# Side-chain changes in a nanobody against the ribonuclease P protein

The target is the protein component of ribonuclease P from Leptospirillum.

Target sequence: MKAIPLSRSQIQSLIESPGIKFVCPSFVLLCRLSPEQRLSILVGKKLGKAVNRNRIRRRLRESFRQTDGFPSGEYALMGRSPSLTVPFETLLEQMGDACRTLNRMKA

Starting nanobody (VHH), numbered sequentially along the chain: EVQLVESGGGLVQAGGSLRLSCVASGITDDLDFMAWYRQPPGNERDWVATILLDDIFEADSVKGRFTVSRDNAKNTLYLQMNSLEPEDTATYYCWDLLEDIWGQGTLVTVSS

In silico complex, binder last:
């Protein structure tokens, strides 16, 4: 239920050789399928003060958690500026699109 | 719109050093999700190094020889390359991971 974060070496491996990259207005998702479920959420300082960055992290984490069907894998979610301001329903729709895209592309 | 322009490439002898620059233009205060890649002649593009927030990741082949840094006041990403070898010959690109944009590249040639 609670996702374990990526280790430093897992982040390096993912950015060096991502399996799948999904881009949408609110975030970028990198994913590599793995028996172990791991999720890290990365929010840059240009997106605002610490309070706003923490809000973005929580919104992204919750939309991922509410989306059924993500396969087991290593996930990195990188926030983009719209993730602070769009309605949560929009984040859920975009996360749902990411999930469907990932499931079509897994090999 | 963010644009990336690499510079600093050139011809250098083995054992030499070069410093590459990648100037980002557009509305950005920090270079939080940036990478260096290189493409040797006739080969696939290889990962060199990445900055993710406060962490720097480097390929094993360049550890100890290359150093990545940034100057947020100048919106510039740097790659300091020391102890250059002929196998380091490539076109070097910077990449903004979030905007999914690449620079035009700068050619580095290391002669023996």
């Amino acid at each position: 239920m609670k996702a374990i974060p990526l280790s430093r070496s897992q982040i390096q491996s993912l950015i060096e050789s991502p399996g799948i990259k999904f881009v949408c207005p609110s975030f970028v998702l990198l994913c590599r399928l793995s028996p172990e479920q791991r999720l890290s959420i990365l929010v840059g300082k240009k997106l605002g003060k610490a309070v706003n960055r923490n809000r973005i992290r929580r919104r992204l984490r919750e939309s991922f958690r509410q989306t059924d069907g993500f396969p087991s894998g290593e996930y990195a979610l990188m926030g983009r500026s719209p993730s602070l301001t769009v309605p949560f329903e929009t984040l859920l729709e975009q996360m749902g699109d990411a999930c469907r895209t990932l499931n079509r592309m897994k090999a | 719109e963010v644009q990336l322009v690499e510079s600093g490439g050139g011809l250098v002898q083995a054992g030499g050093s070069l410093r590459l620059s990648c100037v980002a233009s557009g509305i950005t205060d920090d270079l939080d999700f940036m990478a260096w890649y290189r493409q040797p002649p006739g080969n696939e593009r290889d990962w060199v190094a990445t900055i993710l927030l406060d962490d720097i990741f480097e390929a094993d082949s360049v550890k100890g020889r290359f150093t990545v840094s940034r100057d947020n006041a100048k919106n510039t990403l740097y790659l300091q390359m020391n102890s250059l070898e002929p196998e380091d010959t490539a076109t070097y690109y910077c990449w903004d991971l979030l905007e999914d944009i690449w620079g035009q590249g700068t050619l580095v040639t290391v002669s023996s």

All structures and binding effects described here are computed predictions, not measurements.

## CDR2 and its neighbouring loops

Compared with the starting design, which is the first reference, Thr50Ile, Asp55Asn and Leu98Phe together produce far looser predicted binding. In the reference, binder Thr50 and Asp55 in CDR2 respectively touch target Ile15 and form a salt bridge with target Arg8, while Leu98 in CDR3 lies against target Val28 and Met78. The variant cannot be placed reliably on the target, so crowding and lost charge pairing are only possible explanations.

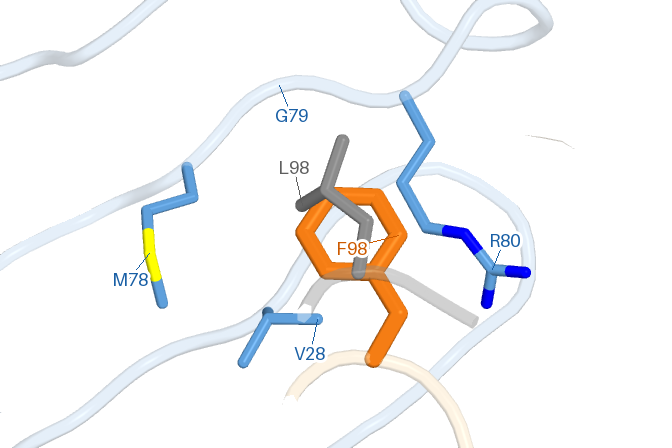
Leu98Phe is shown with the old side chain gray, the new one orange, and target Val28, Met78, Gly79 and Arg80 blue. In every panel, a dashed line is a polar contact in that particular model; the discussion ignores those that don't recur across predictions.

Once Asp30Glu and Leu52Tyr are introduced, the binder is predicted to hold the target far more loosely. Binder Asp30 in CDR1 only grazes target Lys45 and Lys46, whereas Leu52 in CDR2 rests on target Ile15. A larger, more polar tyrosine may fit that hydrophobic contact poorly, but no dependable complex emerges and neither change is tested alone.

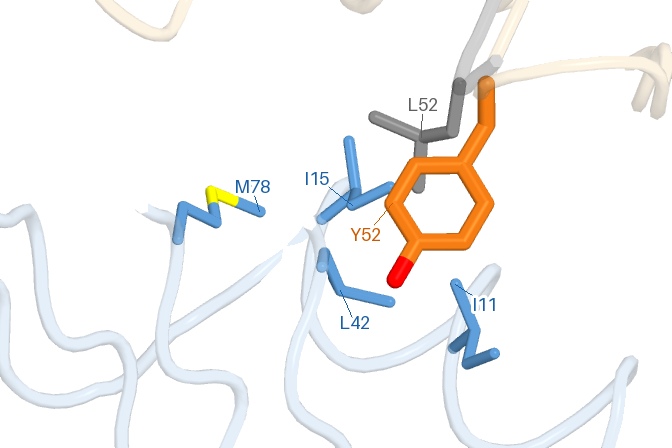
Leu52Tyr is shown beside target Ile11, Ile15, Leu42 and Met78.

The binder bearing Asp54Thr, Asp55Val and Leu98Phe is expected to engage the target far less tightly than the reference does. The CDR2 changes remove the carboxylates that pair with target Lys45 and Arg8, and phenylalanine again replaces the leucine beside target Val28 and Met78. With the binding geometry uncertain, the effects of charge and bulk cannot be separated.

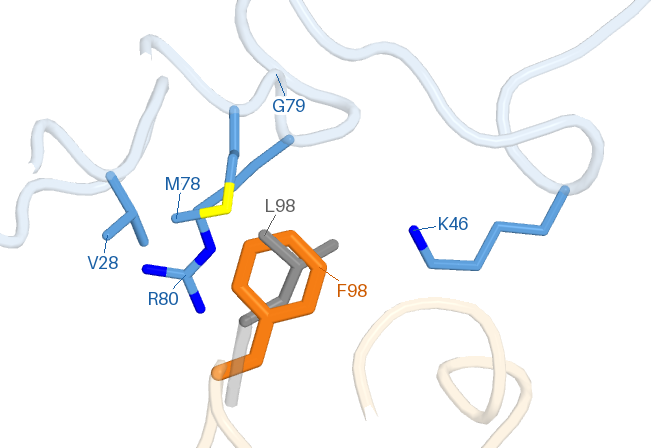
Leu98Phe appears with target Val28, Lys46, Met78, Gly79 and Arg80.

Phe57Ser, in CDR2, lowers predicted binding. The phenylalanine ring spans Arg8, Ile11, Gln12 and Ile15 on a target helix, whereas serine reaches only Gln12. The backbone hydrogen bond from binder Ile56 to target Arg8 also disappears, as does the contact of binder Phe33 with target Gly44, although binder Leu97 now meets target Ile15. This helical face appears to need a broad side chain to cover it.

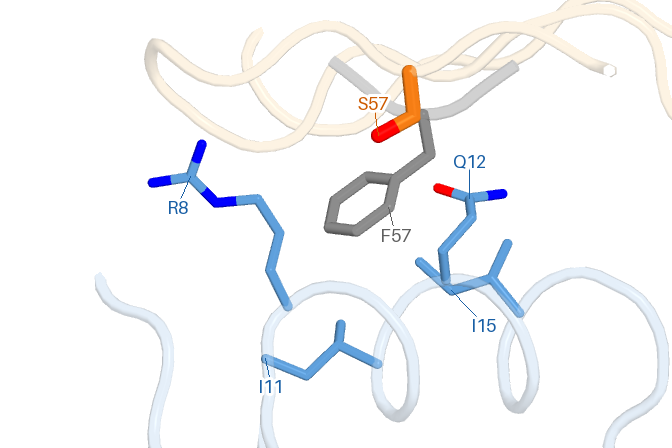
Phe57Ser is shown against target Arg8, Ile11, Gln12 and Ile15.

In the Glu58Ser variant, the modelled interaction is about as strong as before. Both side chains at this CDR2 position merely brush target Gln12, so there is probably little to lose. The starting design remains the reference.

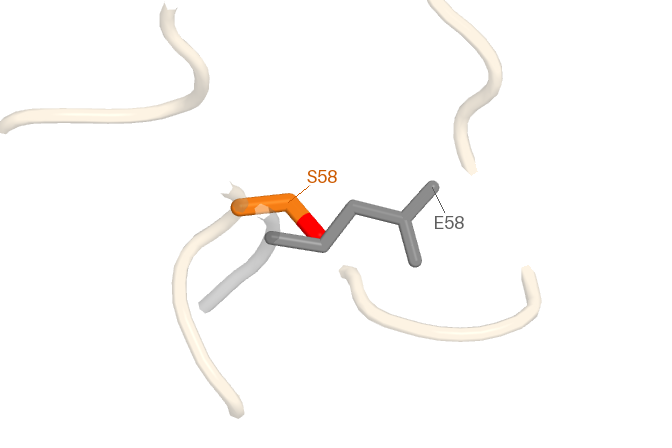
Glu58Ser is shown, with no target residue near enough to draw.

## CDR1, CDR3 and the target's strands

With Asp32Gly, Asp54Phe and Leu97Ile, predicted binding deteriorates. In the reference, Asp32 in CDR1 touches target Gly44 and hydrogen-bonds to the backbone of target Lys45, whose charge pairs with binder Asp54. Leu97 in CDR3 scarcely reaches target Lys21. Removing polar partners of Lys45 is a plausible cost, but the variant gives no trustworthy arrangement in which to check this.

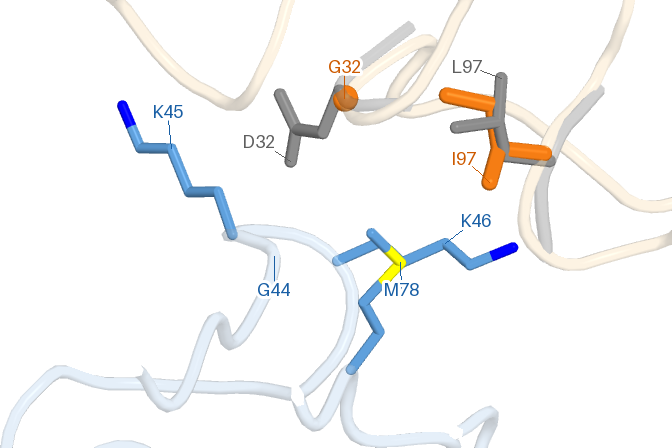
Leu97Ile and Asp32Gly appear with target Gly44, Lys45, Lys46 and Met78.

Phe33Met and Phe57His together produce looser computed binding than the reference. At position 33 in CDR1, methionine keeps the contacts with target Leu42 and Met78 and exchanges Gly44 for Val43. Binder His57, like serine earlier, retains only target Gln12, and binder Ile56 again loses its backbone bond to target Arg8. New contacts from binder Leu52 to target Leu42 and binder Leu97 to target Ile15 evidently do not compensate.

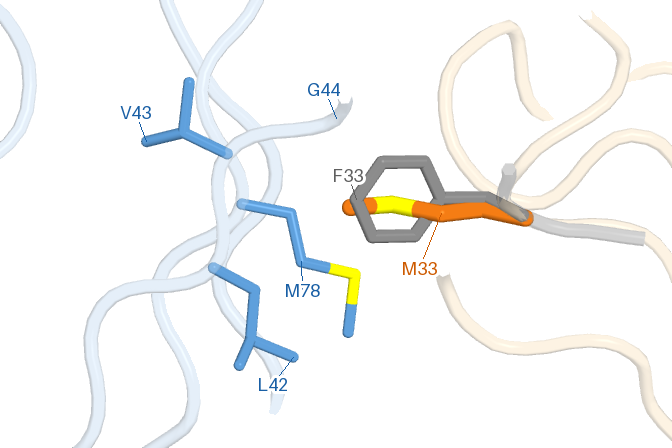
Phe33Met is shown among target Leu42, Val43, Gly44 and Met78.

Once Phe33Met is made alone, the binder is predicted to hold the target more tightly, and this variant becomes the reference. Where phenylalanine meets target Leu42, Gly44 and Met78, methionine lies on the strand residues Val28 and Met78. Binder Asp30 and Asp32 gain salt bridges to target Lys46, and binder Leu52 reaches target Leu42. In exchange, Asp32 loses its bond to the target Lys45 backbone, and binder Leu98 leaves Val28 and Met78.

The flexible methionine may let the binder settle differently on the strands. The comparison also points to Phe57His as the liability in the preceding pair.

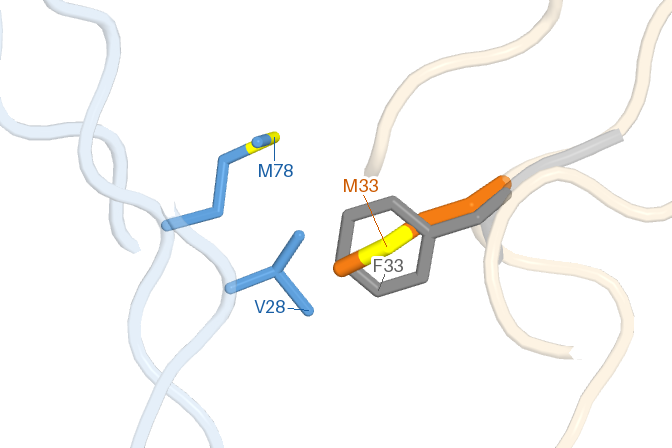
Phe33Met is shown beside target Val28 and Met78, with the old binder laid onto the new pose.

The binder bearing Ala59Tyr and Leu97Trp is predicted to engage the target less tightly than this new reference. Position 59 in CDR2 makes no lasting contact in either form. Binder Trp97 keeps leucine's backbone bond to target Lys21 and its contact with target Leu30, and adds packing against Lys21 and Met78, while binder Leu52 loses target Leu42. The contacts do not clearly explain the decline.

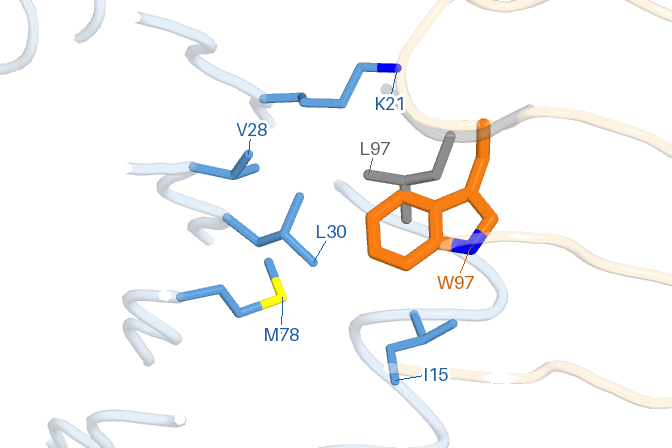
Leu97Trp appears among target Ile15, Lys21, Val28, Leu30 and Met78.

Leu98Ile raises predicted binding and is carried forward. In the reference, this CDR3 leucine touches target Val23. Isoleucine keeps that contact, adds target Val28 and makes a backbone hydrogen bond to target Lys21, although binder Asp54 parts from target Gly44. Branching nearer the backbone may suit these strand valines and help position the main chain without adding volume.

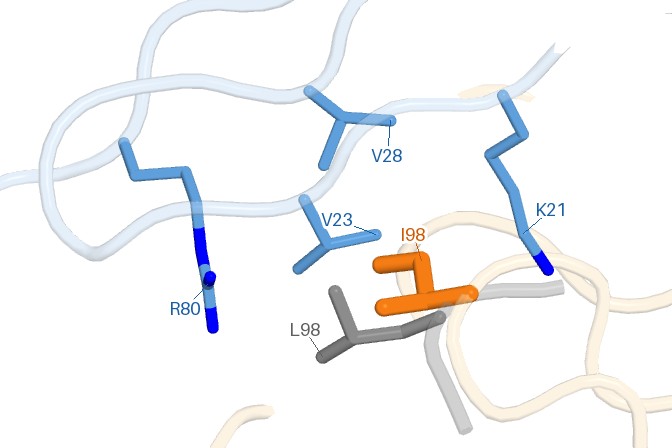
Leu98Ile is shown with target Lys21, Val23, Val28 and Arg80.

## The rim and the target's helices

In the Glu58His variant, the computed strength of the interaction is roughly preserved, and the change is not kept. Histidine makes a backbone hydrogen bond to target Gln12, which glutamate only skims. Binder Asp54 regains target Gly44, but binder Leu52 loses target Ile15, so the gains and loss may cancel.

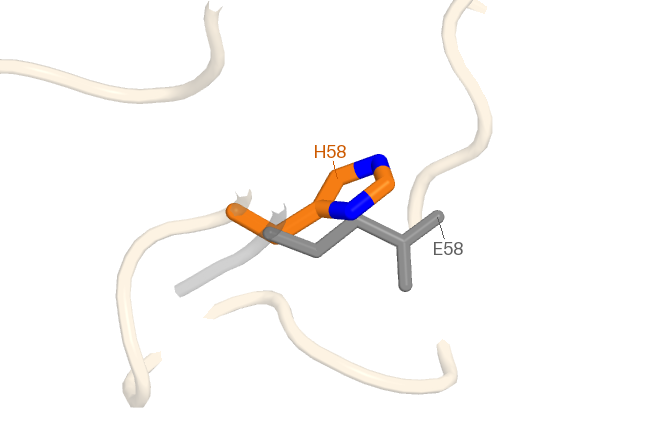
Glu58His is shown, with no target residue within drawing distance.

With Asp32Glu, Ile56Lys and Glu99Ser, predicted binding improves, and all three enter the reference. Binder Glu32 lies against target Lys46 without aspartate's salt bridge. Lys56 in CDR2 keeps the backbone bond to target Arg8, and position 99 in CDR3 has no persistent partner before or after. Elsewhere, binder Ile98 gains target Arg80 and binder Leu52 loses target Leu42. These contacts offer no clear explanation, and no single change can take the credit.

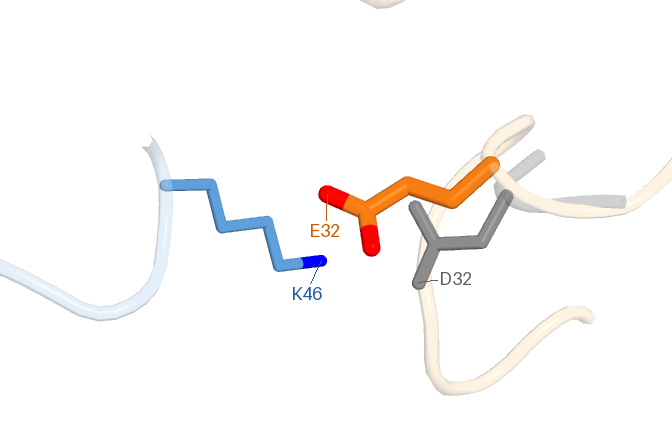
Asp32Glu is shown next to target Lys46.

Thr50Ala, compared with the reference, produces about equivalent predicted binding. Binder Thr50 rests on target Ile15, which the shorter alanine hardly reaches, so this particular contact seems to contribute little. Threonine stays in the reference.

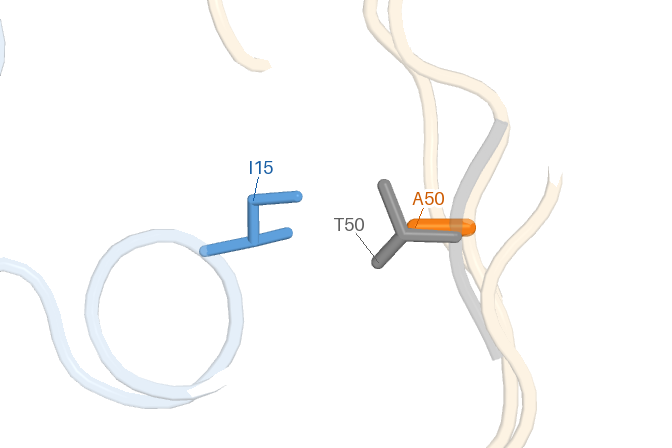
Thr50Ala is shown beside target Ile15.

Once Asp29Ala is introduced in CDR1, the binder is expected to bind much as before, and the reference is retained. Alanine gives up a salt bridge to target Arg80 and a backbone hydrogen bond to target Lys46. Binder Tyr37 also loses its bond to the target Glu16 backbone, and binder Leu53 leaves target Gly44. The contacts do not account for the neutral result, though exposed polar pairs often yield little because water competes for them.

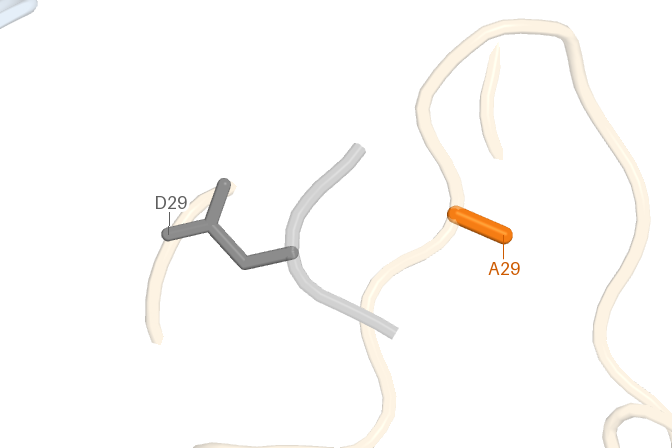
Asp29Ala is shown with the old binder laid onto the new pose and no target residue close enough to draw.

The binder bearing Glu32Asp and Phe57Tyr is predicted to engage the target more tightly than the reference, and replaces it. Restoring binder Asp32 recovers the salt bridge to target Lys46. Tyrosine covers target Arg8, Ile11, Gln12 and Ile15 as phenylalanine does, consistent with their shared six-membered ring. In the binder framework, Trp47 gains target Ile15 while Tyr37 loses its bond to the target Glu16 backbone. Either change, or both, could supply the gain.

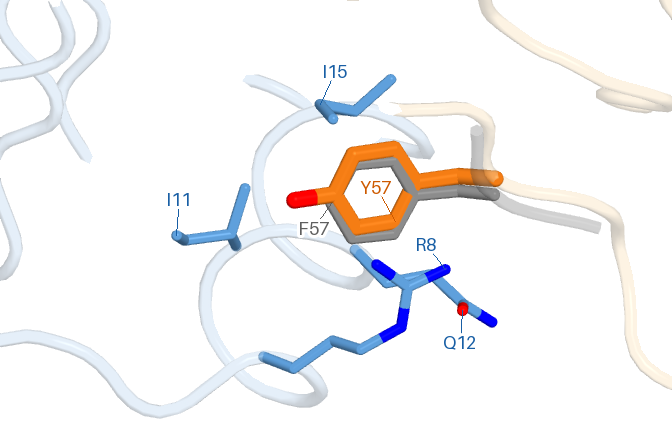
Phe57Tyr is shown against target Arg8, Ile11, Gln12 and Ile15.

In the variant with Thr50Lys and Leu97Trp, the modelled interaction is greatly weakened, and neither change is kept. In the reference, binder Thr50 touches target Ile15, and binder Leu97 meets target Lys21 through both packing and a backbone bond. The variant has no well-defined placement. A long, charged side chain beside hydrophobic Ile15 may be costly, and so may the bulk of tryptophan.

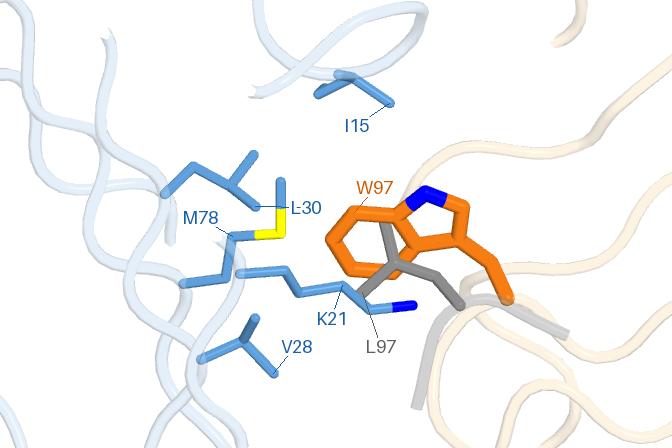
Leu97Trp is shown with target Ile15, Lys21, Val28, Leu30 and Met78.

## The interface as a whole

The best design carries Phe33Met, Ile56Lys, Phe57Tyr, Leu98Ile and Glu99Ser, with position 32 back at aspartate. It is predicted to bind far better than the starting design, and its interface is modelled with confidence.

Final sequence: EVQLVESGGGLVQAGGSLRLSCVASGITDDLDMMAWYRQPPGNERDWVATILLDDKYEADSVKGRFTVSRDNAKNTLYLQMNSLEPEDTATYYCWDLISDIWGQGTLVTVSS

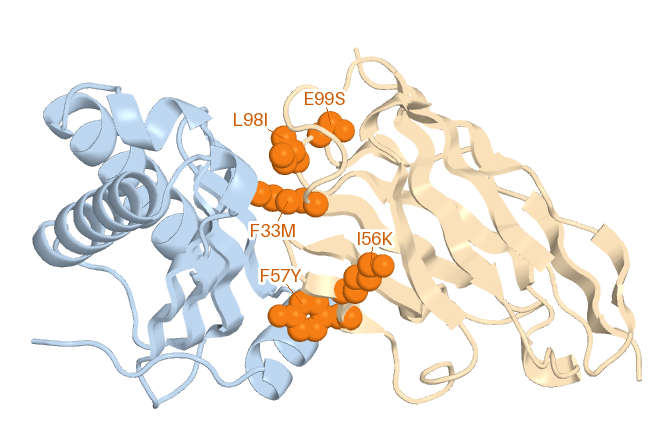
The whole final complex is shown with the target pale blue, the binder pale orange, and side chains that differ from the start as orange spheres.

The predictions favor a binder that covers two largely hydrophobic surfaces. The target helix bearing Ile11 and Ile15 calls for phenylalanine or tyrosine at binder position 57, accompanied by Trp47, Leu52 and a backbone bond from position 56 to target Arg8. The target strands around Val23, Val28, Leu42 and Met78 suit medium-sized nonpolar side chains. Here binder Met33 and Ile98 are each supported by a single-change variant, and Leu53 adds further cover.

Around these surfaces, the favored design offers acids to the target's basic residues: binder Asp30 and Asp32 to Lys46, Asp100 to Lys21, and Asp29 to Arg80, with Asp54 bonding to the Lys45 backbone. Not every contact is essential, since alanine at binder position 29 or 50, and serine or histidine at 58, leave predicted binding about level.

The clearest things to avoid are serine and histidine at binder position 57. The predictions also disfavor variants with aromatic residues at 52, 97 or 98, larger side chains at 50, or loss of Asp54 or Asp55, although that evidence comes only from combined changes.